# Side-chain swaps in a minibinder against a BrnT family toxin

Target, a BrnT family toxin: MARARFEWDSKKDEGNPEKHGVSFARAQFAFADPHRVIAEDIQHSSDERRHYCFGWVDGGILTVRFTFRNDVIRIFGAGYWRKGRRIYERENKIHRRASRRPQGYS

Starting binder: MIRRKLILSEAELIEALLAARLLVKDPSELTPNPERLPDGTYSVVFTAEDTPGGRRLFDRFMRLLEEVIERIRRR

Structure prediction before any mutation:
């Protein structure tokens, strides 16, 4: 197998744009960011390991929640969240002025 | 045939597959072959054609992958 594949539950995808401003089809492009950060979610990994991908999509740092099985990336959540932005910036050594509030993040 | 074996975490394996998607147009040119180990890591064998072009691709891929692995392990 020479390339990653993406999949997701269409019902979860249908609700994600309304709740979080991004579809899973758009969220997959976080994986195209060469500065992306992939990390395991140790706190929420039980029988199936859960991961985050933090990457630049549509003018912001998107947090994508996914699992990985049989060489397939399965997206189950995505949103522009402050914690994910901070992790991405820390890992890429990006610093912002103190007390600035980033726009468009939850 | 050029052959390299690495022991990778799941996150490192995901990065390796993404790098292969970026650099490798034809799967036969460079093939990652993962096997999951009992401790949850992966034994991954990378193979490529032993031609001048295959060797250049393999070297470029390995450099990219080593940089990504170093970044992950530094955390």
């Amino acid at each position: 197998m020479a390339r990653a594949r993406f999949e997701w539950d269409s019902k979860k995808d249908e609700g994600n744009p309304e709740k979080h401003g991004v579809s899973f089809a758009r969220a997959q492009f976080a994986f195209a960011d060469p500065h992306r950060v992939i990390a395991e979610d140790i706190q929420h990994s039980s029988d199936e390991r859960r991961h985050y991908c933090f990457g630049w999509v549509d003018g912001g740092i998107l947090t994508v929640r996914f699992t990985f099985r049989n060489d397939v990336i399965r997206i189950f959540g995505a949103g522009y969240w402050r914690k994910g932005r901070r992790i991405y910036e820390r890992e890429n050594k990006i610093h912002r002025r103190a007390s600035r509030r980033p726009q468009g993040y939850s | 045939m050029i052959r390299r074996k690495l022991i990778l975490s799941e996150a490192e394996l995901i990065e390796a597959l993404l790098a292969a998607r970026l650099l490798v147009k034809d799967p036969s040119e460079l093939t990652p072959n993962p096997e999951r180990l009992p401790d949850g890591t992966y034994s991954v064998v990378f193979t490529a054609e032993d031609t001048p072009g295959g060797r250049r691709l393999f070297d470029r891929f390995m450099r990219l992958l080593e940089e990504v692995i170093e970044r992950i392990r530094r955390r």

All structures and binding effects here are computed, not measured.

## 1. Glu15 to Arg

How does predicted affinity change when binder Glu15 is swapped to Arg?

Result: Predicted affinity falls, so the starting design remains the current lead. Glu15, on the binder's first helix, forms a salt bridge with target Arg36 and packs against target Ile38. The variant cannot be reliably placed on the target, plausibly because an attraction becomes a repulsion between positive charges.

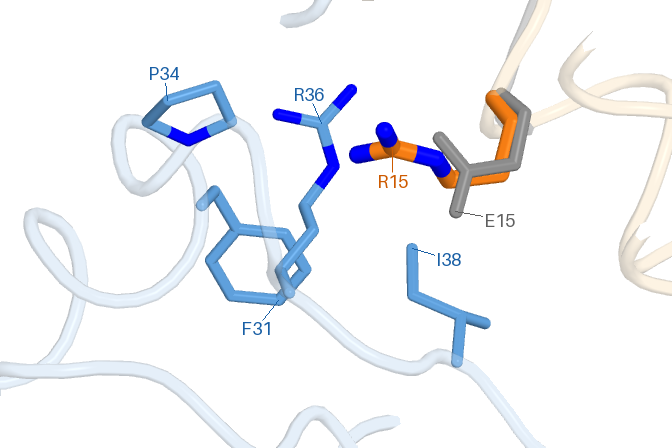
Glu15 to Arg overlaid on the earlier pose, with the old side chain gray, the new one orange, and target Phe31, Pro34, Arg36 and Ile38 blue. Here and below, any dashes link polar atoms that lie close in one sampled model; the description keeps to bonds found in a majority of the models.

## 2. Ala20 to Arg

Could Ala20 to Arg cost the binder some of its grip?

Result: Yes, the modelled grip loosens. Ala20, on the first helix, only grazes target Ala2. With arginine, no dependable binding arrangement emerges, perhaps because a long, charged side chain is hard to accommodate here.

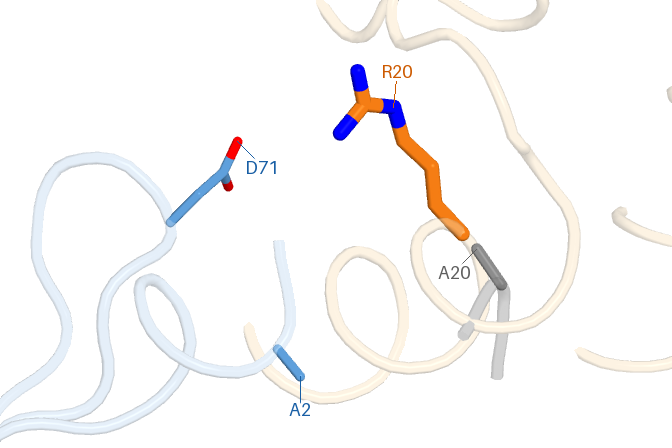
Ala20 to Arg, with target Ala2 and Asp71.

## 3. Arg75 to Lys

Does Arg75 to Lys sacrifice binding strength?

Result: Yes, predicted strength is sacrificed. Arg75, the binder's last residue, hydrogen-bonds to the backbone of target Ile38 and lies against target Glu91 in a salt bridge. Lysine keeps the charge yet leaves the complex uncertain, suggesting that arginine's reach and branched hydrogen-bonding tip matter.

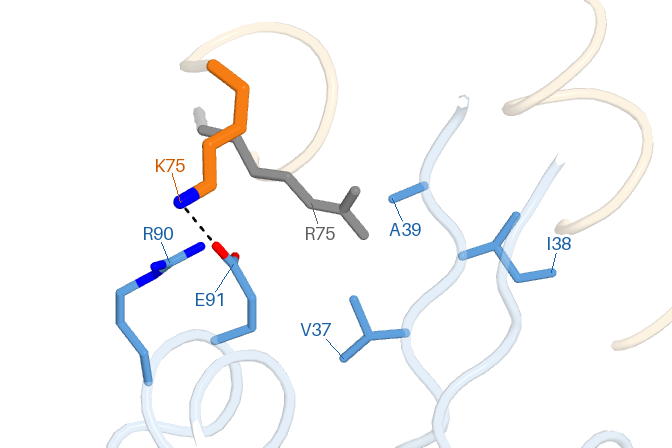
Arg75 to Lys, with target Ile38, Arg90 and Glu91.

## 4. Leu30 to Phe

Judge the Leu30 to Phe variant: does binding drop?

Result: Yes, computed binding drops. Leu30 sits in a binder loop and just brushes target Ala2. The variant has no well-defined placement, which so faint a contact does not explain.

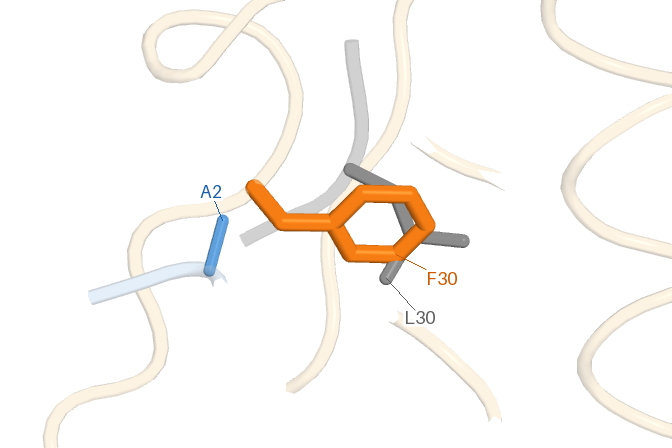
Leu30 to Phe overlaid on the earlier pose, with target Ala2.

## 5. Leu18 to Asp

Is Leu18 to Asp likely to strengthen binding?

Result: No, it is predicted to weaken it. Leu18, on the binder's first helix, rests against target Phe31 and Arg36. Aspartate yields no convincing complex despite the nearby arginine, probably because a short, charged group cannot replace leucine's nonpolar packing.

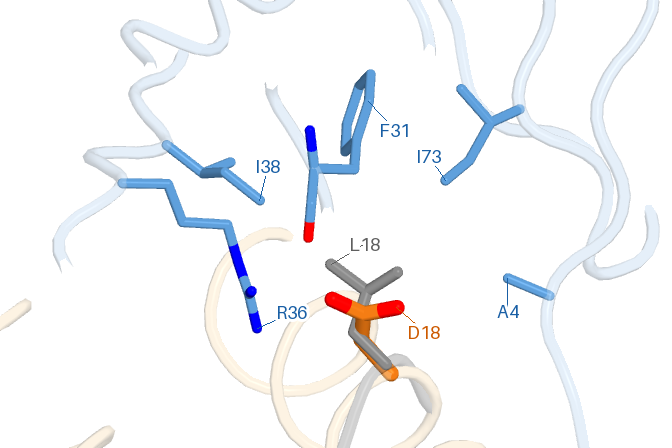
Leu18 to Asp overlaid on the earlier pose, with target Ala4, Phe31 and Arg36.

## 6. Leu17 to Pro

What would you expect from swapping binder Leu17 to Pro?

Result: Expect weaker binding. Leu17 packs against target Phe68 and Asp71, and the variant's position on the target is uncertain. Proline lacks the backbone hydrogen-bond donor a helix uses, so it may distort the first helix as well as remove that packing.

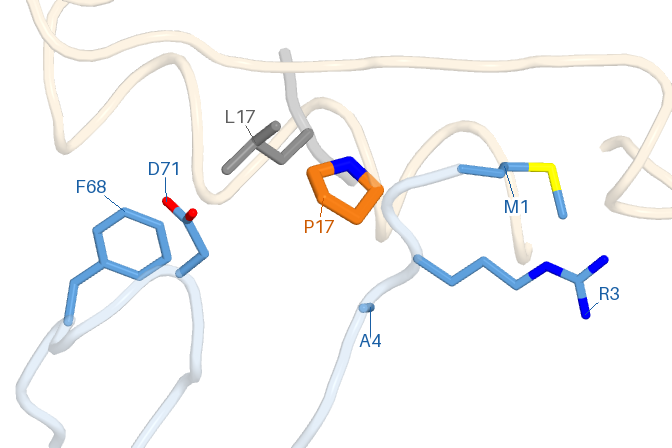
Leu17 to Pro, with target Arg3, Ala4, Phe68 and Asp71.

## 7. Pro32 to Ile

What happens to predicted affinity with Pro32 to Ile?

Result: Predicted affinity rises, and this variant becomes the current lead. Pro32, on the binder's second strand, skims target Met1 and Ala2, while isoleucine makes no lasting target contact. Elsewhere, binder Glu10 gains a hydrogen bond to target His51, and binder Leu17 gains packing against target Arg3 and Ala4, although binder Arg21 loses its contact with Arg3. The benefit seems indirect: isoleucine suits strands and may steady the fold.

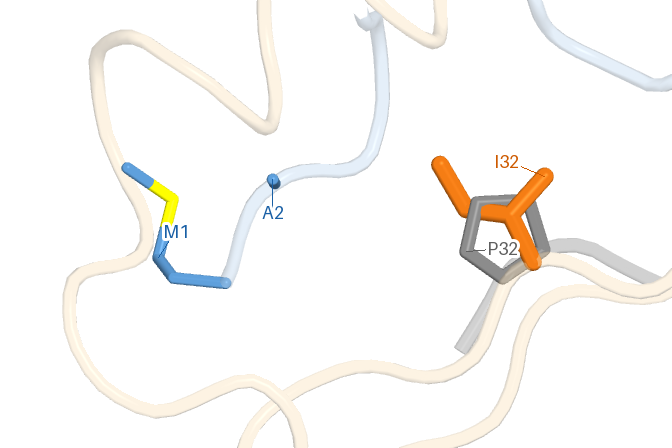
Pro32 to Ile, with target Met1 and Ala2.

## 8. Ile32 to Lys

Could Ile32 to Lys loosen the binder's grip?

Result: Yes, the predicted grip loosens sharply, leaving no trustworthy placement. Since Ile32 has no stable contact with the target, lysine may instead disturb nonpolar packing within the binder.

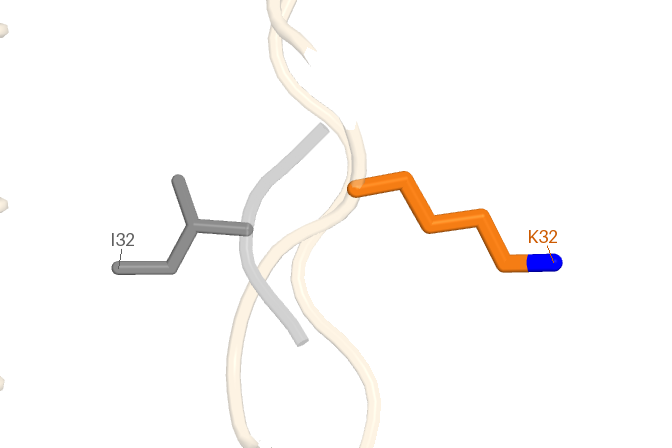
Ile32 to Lys overlaid on the earlier pose, with no target residue close enough to draw.

## 9. Thr31 to Tyr

Does Thr31 to Tyr give up binding strength?

Result: Yes, modelled strength declines. Thr31, on the binder's second strand, makes no consistent target contact, whereas tyrosine leans on target Met1. The contacts do not explain the decline, but they show that an added contact need not help.

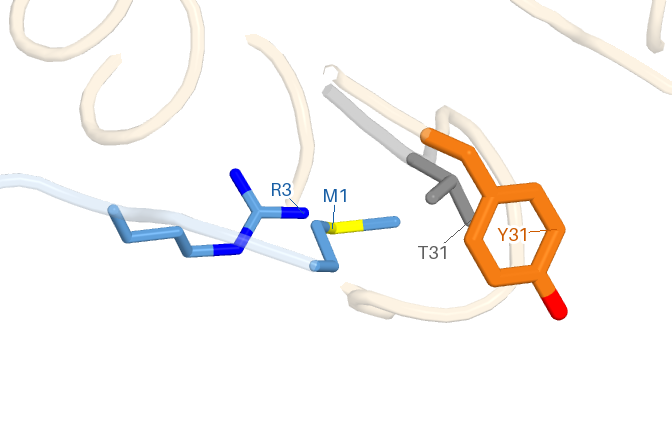
Thr31 to Tyr, with target Met1 and Arg3.

## 10. Leu18 to Phe

Judge the Leu18 to Phe variant: does binding drop?

Result: Yes, predicted binding drops steeply. In the current lead, Leu18 nestles against target Ala4, Phe31 and Arg36. Phenylalanine is also nonpolar but gives no reliable complex. Together with the aspartate variant, this suggests that both size and hydrophobicity count here.

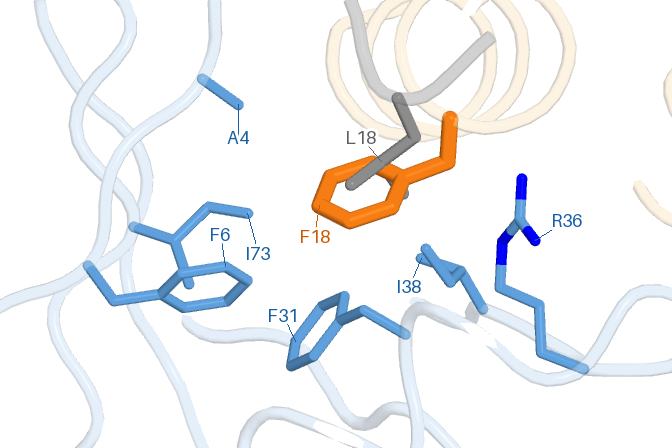
Leu18 to Phe, with target Ala4, Phe6, Phe31 and Arg36.

## 11. Ile32 to Glu

Is Ile32 to Glu likely to strengthen binding?

Result: No, computed binding is far weaker. Ile32 has no steady target contact to lose, yet the bound arrangement becomes uncertain. Both charges fare badly here, which points to a need for a nonpolar side chain in the binder's own fold.

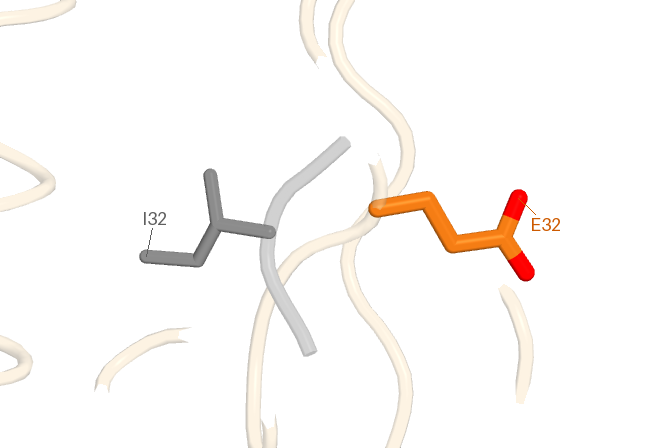
Ile32 to Glu overlaid on the earlier pose, with no target residue close enough to draw.

## 12. Glu15 to Tyr

What would you expect from swapping binder Glu15 to Tyr?

Result: Expect much weaker binding. Tyrosine cannot reproduce glutamate's salt bridge to target Arg36, and the variant finds no clear placement. With both positive and neutral replacements disfavored, the negative charge appears important.

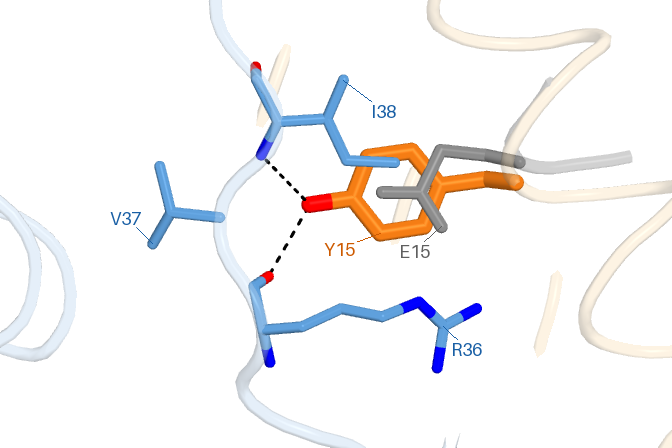
Glu15 to Tyr, with target Arg36, Val37 and Ile38.

## 13. Ala11 to Val

How does predicted affinity respond to Ala11 to Val?

Result: Predicted affinity rises greatly, and Val11 joins Ile32 in the current lead. Ala11, on the first helix, scarcely reaches target Ile38. Valine packs against target Ile38 and Ala39, and neighboring binder Glu10 gains packing with target Arg49. The two extra methyl groups probably fill space that alanine leaves open.

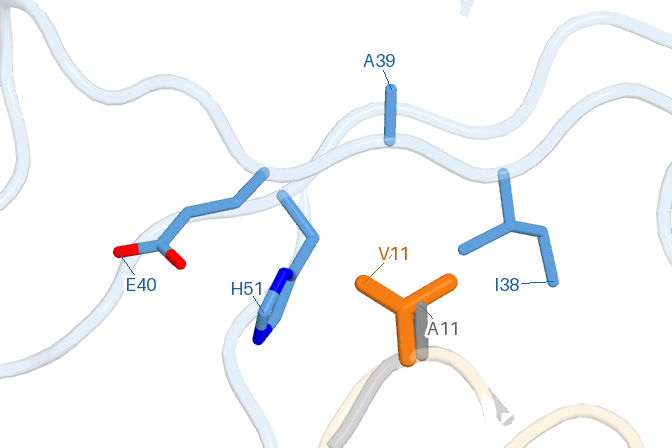
Ala11 to Val, with target Ile38, Ala39, Glu40 and His51.

## 14. Glu10 to Tyr

Could Glu10 to Tyr cost the binder some grip?

Result: Yes, the modelled grip loosens severely. Glu10, on the first helix, forms a salt bridge with target Arg49 and a hydrogen bond with target His51, packing against both and against target Phe68. Tyrosine leaves no credible bound arrangement, likely because a bulky, neutral ring cannot sustain that network.

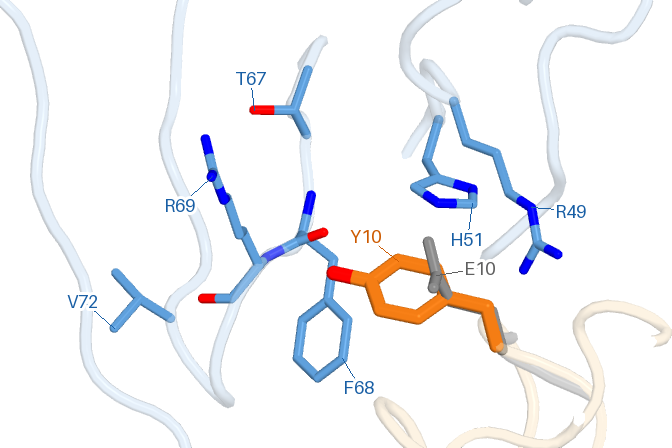
Glu10 to Tyr overlaid on the earlier pose, with target Arg49, His51 and Phe68.

## 15. Ala19 to Ile

Does Ala19 to Ile sacrifice binding strength?

Result: No, predicted strength improves, and the swap enters the current lead. Both side chains at this first-helix position merely graze target Arg36, so the contacts leave the gain unexplained.

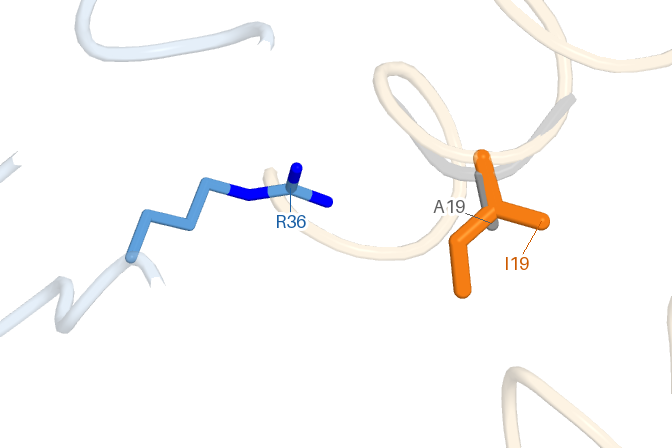
Ala19 to Ile, with target Arg36.

## 16. Arg75 to Leu

Judge the Arg75 to Leu variant: does binding drop?

Result: Yes, computed binding drops. Leucine gives up the hydrogen bond to target Ile38 and the salt bridge to target Glu91, with no lasting contact in return. Binder Val11, Ile14 and Leu17 also lose packing against target Ala39, His51 and Asp71, respectively. Arginine may therefore help seat the first helix.

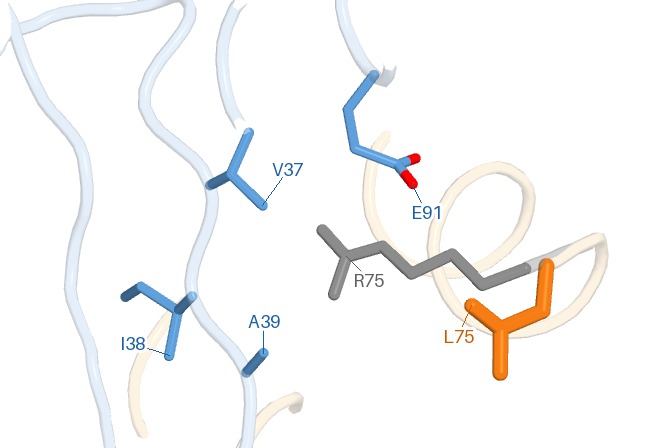
Arg75 to Leu, with target Val37, Ile38, Ala39 and Glu91.

## 17. Ala20 to Ser

Is Ala20 to Ser likely to strengthen binding?

Result: No, the predicted effect is about neutral, and Ala20 stays. Alanine brushes target Ala2 and Arg3, and serine only Ala2. Set beside the arginine variant, this suggests that small size matters more here than polarity.

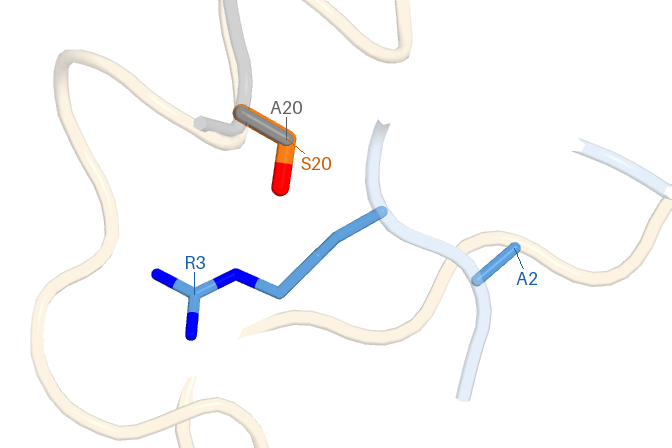
Ala20 to Ser, with target Ala2 and Arg3.

## 18. Ile2 to Val

What would you expect from swapping binder Ile2 to Val?

Result: Expect roughly unchanged binding, so the current lead keeps Ile2. Neither side chain steadily contacts the target from the binder's first strand, and both probably suit that strand similarly.

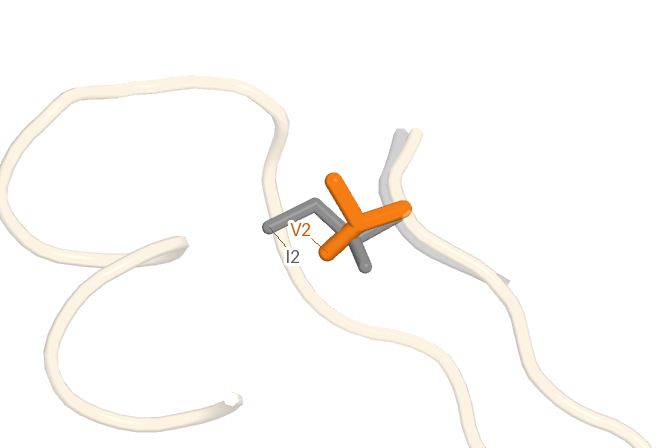
Ile2 to Val, with no target residue close enough to draw.

## 19. Gly40 to Gln

How does predicted affinity change with Gly40 to Gln?

Result: Predicted affinity holds about steady, and Gly40 stays. Either residue, on the binder's third strand, makes a backbone hydrogen bond to target Arg49, which may be why the side chain matters little.

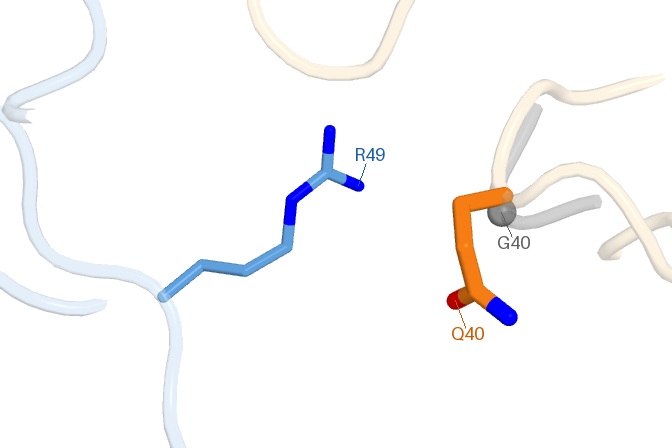
Gly40 to Gln, with target Arg49.

## What the target wants from a binder

The best design combines Ala11 to Val, Ala19 to Ile and Pro32 to Ile, and is predicted to bind far better than the start, with a confidently modelled interface.

Final binder: MIRRKLILSEVELIEALLIARLLVKDPSELTINPERLPDGTYSVVFTAEDTPGGRRLFDRFMRLLEEVIERIRRR

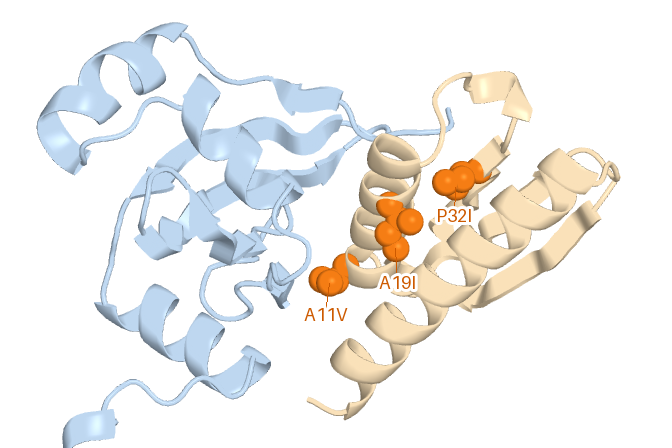
The final complex, with the target pale blue, the binder pale orange and the side chains that differ from the start as orange spheres.

The predictions favor a binder helix that pairs nonpolar packing with acidic side chains. Binder Val11 meets target Ile38 and Ala39, binder Leu13, Ile14 and Leu17 gather around target Phe68, and binder Leu18 rests on target Phe31. Binder Glu10 and Glu15 supply negative partners for target Arg49 and Arg36. In the final model, binder Leu17 and Arg21 also hydrogen-bond to the backbone of target Ala4.

Elsewhere on the binder, the predictions favor arginine at 75 to link target Ile38 and Glu91, a small residue at 20, and isoleucine at 19 and 32 despite little or no target contact. They disfavor removing the charge at 10 or 15, proline at 17, aspartate or phenylalanine at 18, the aromatic swaps at 30 and 31, either charge at 32, and even lysine in place of Arg75.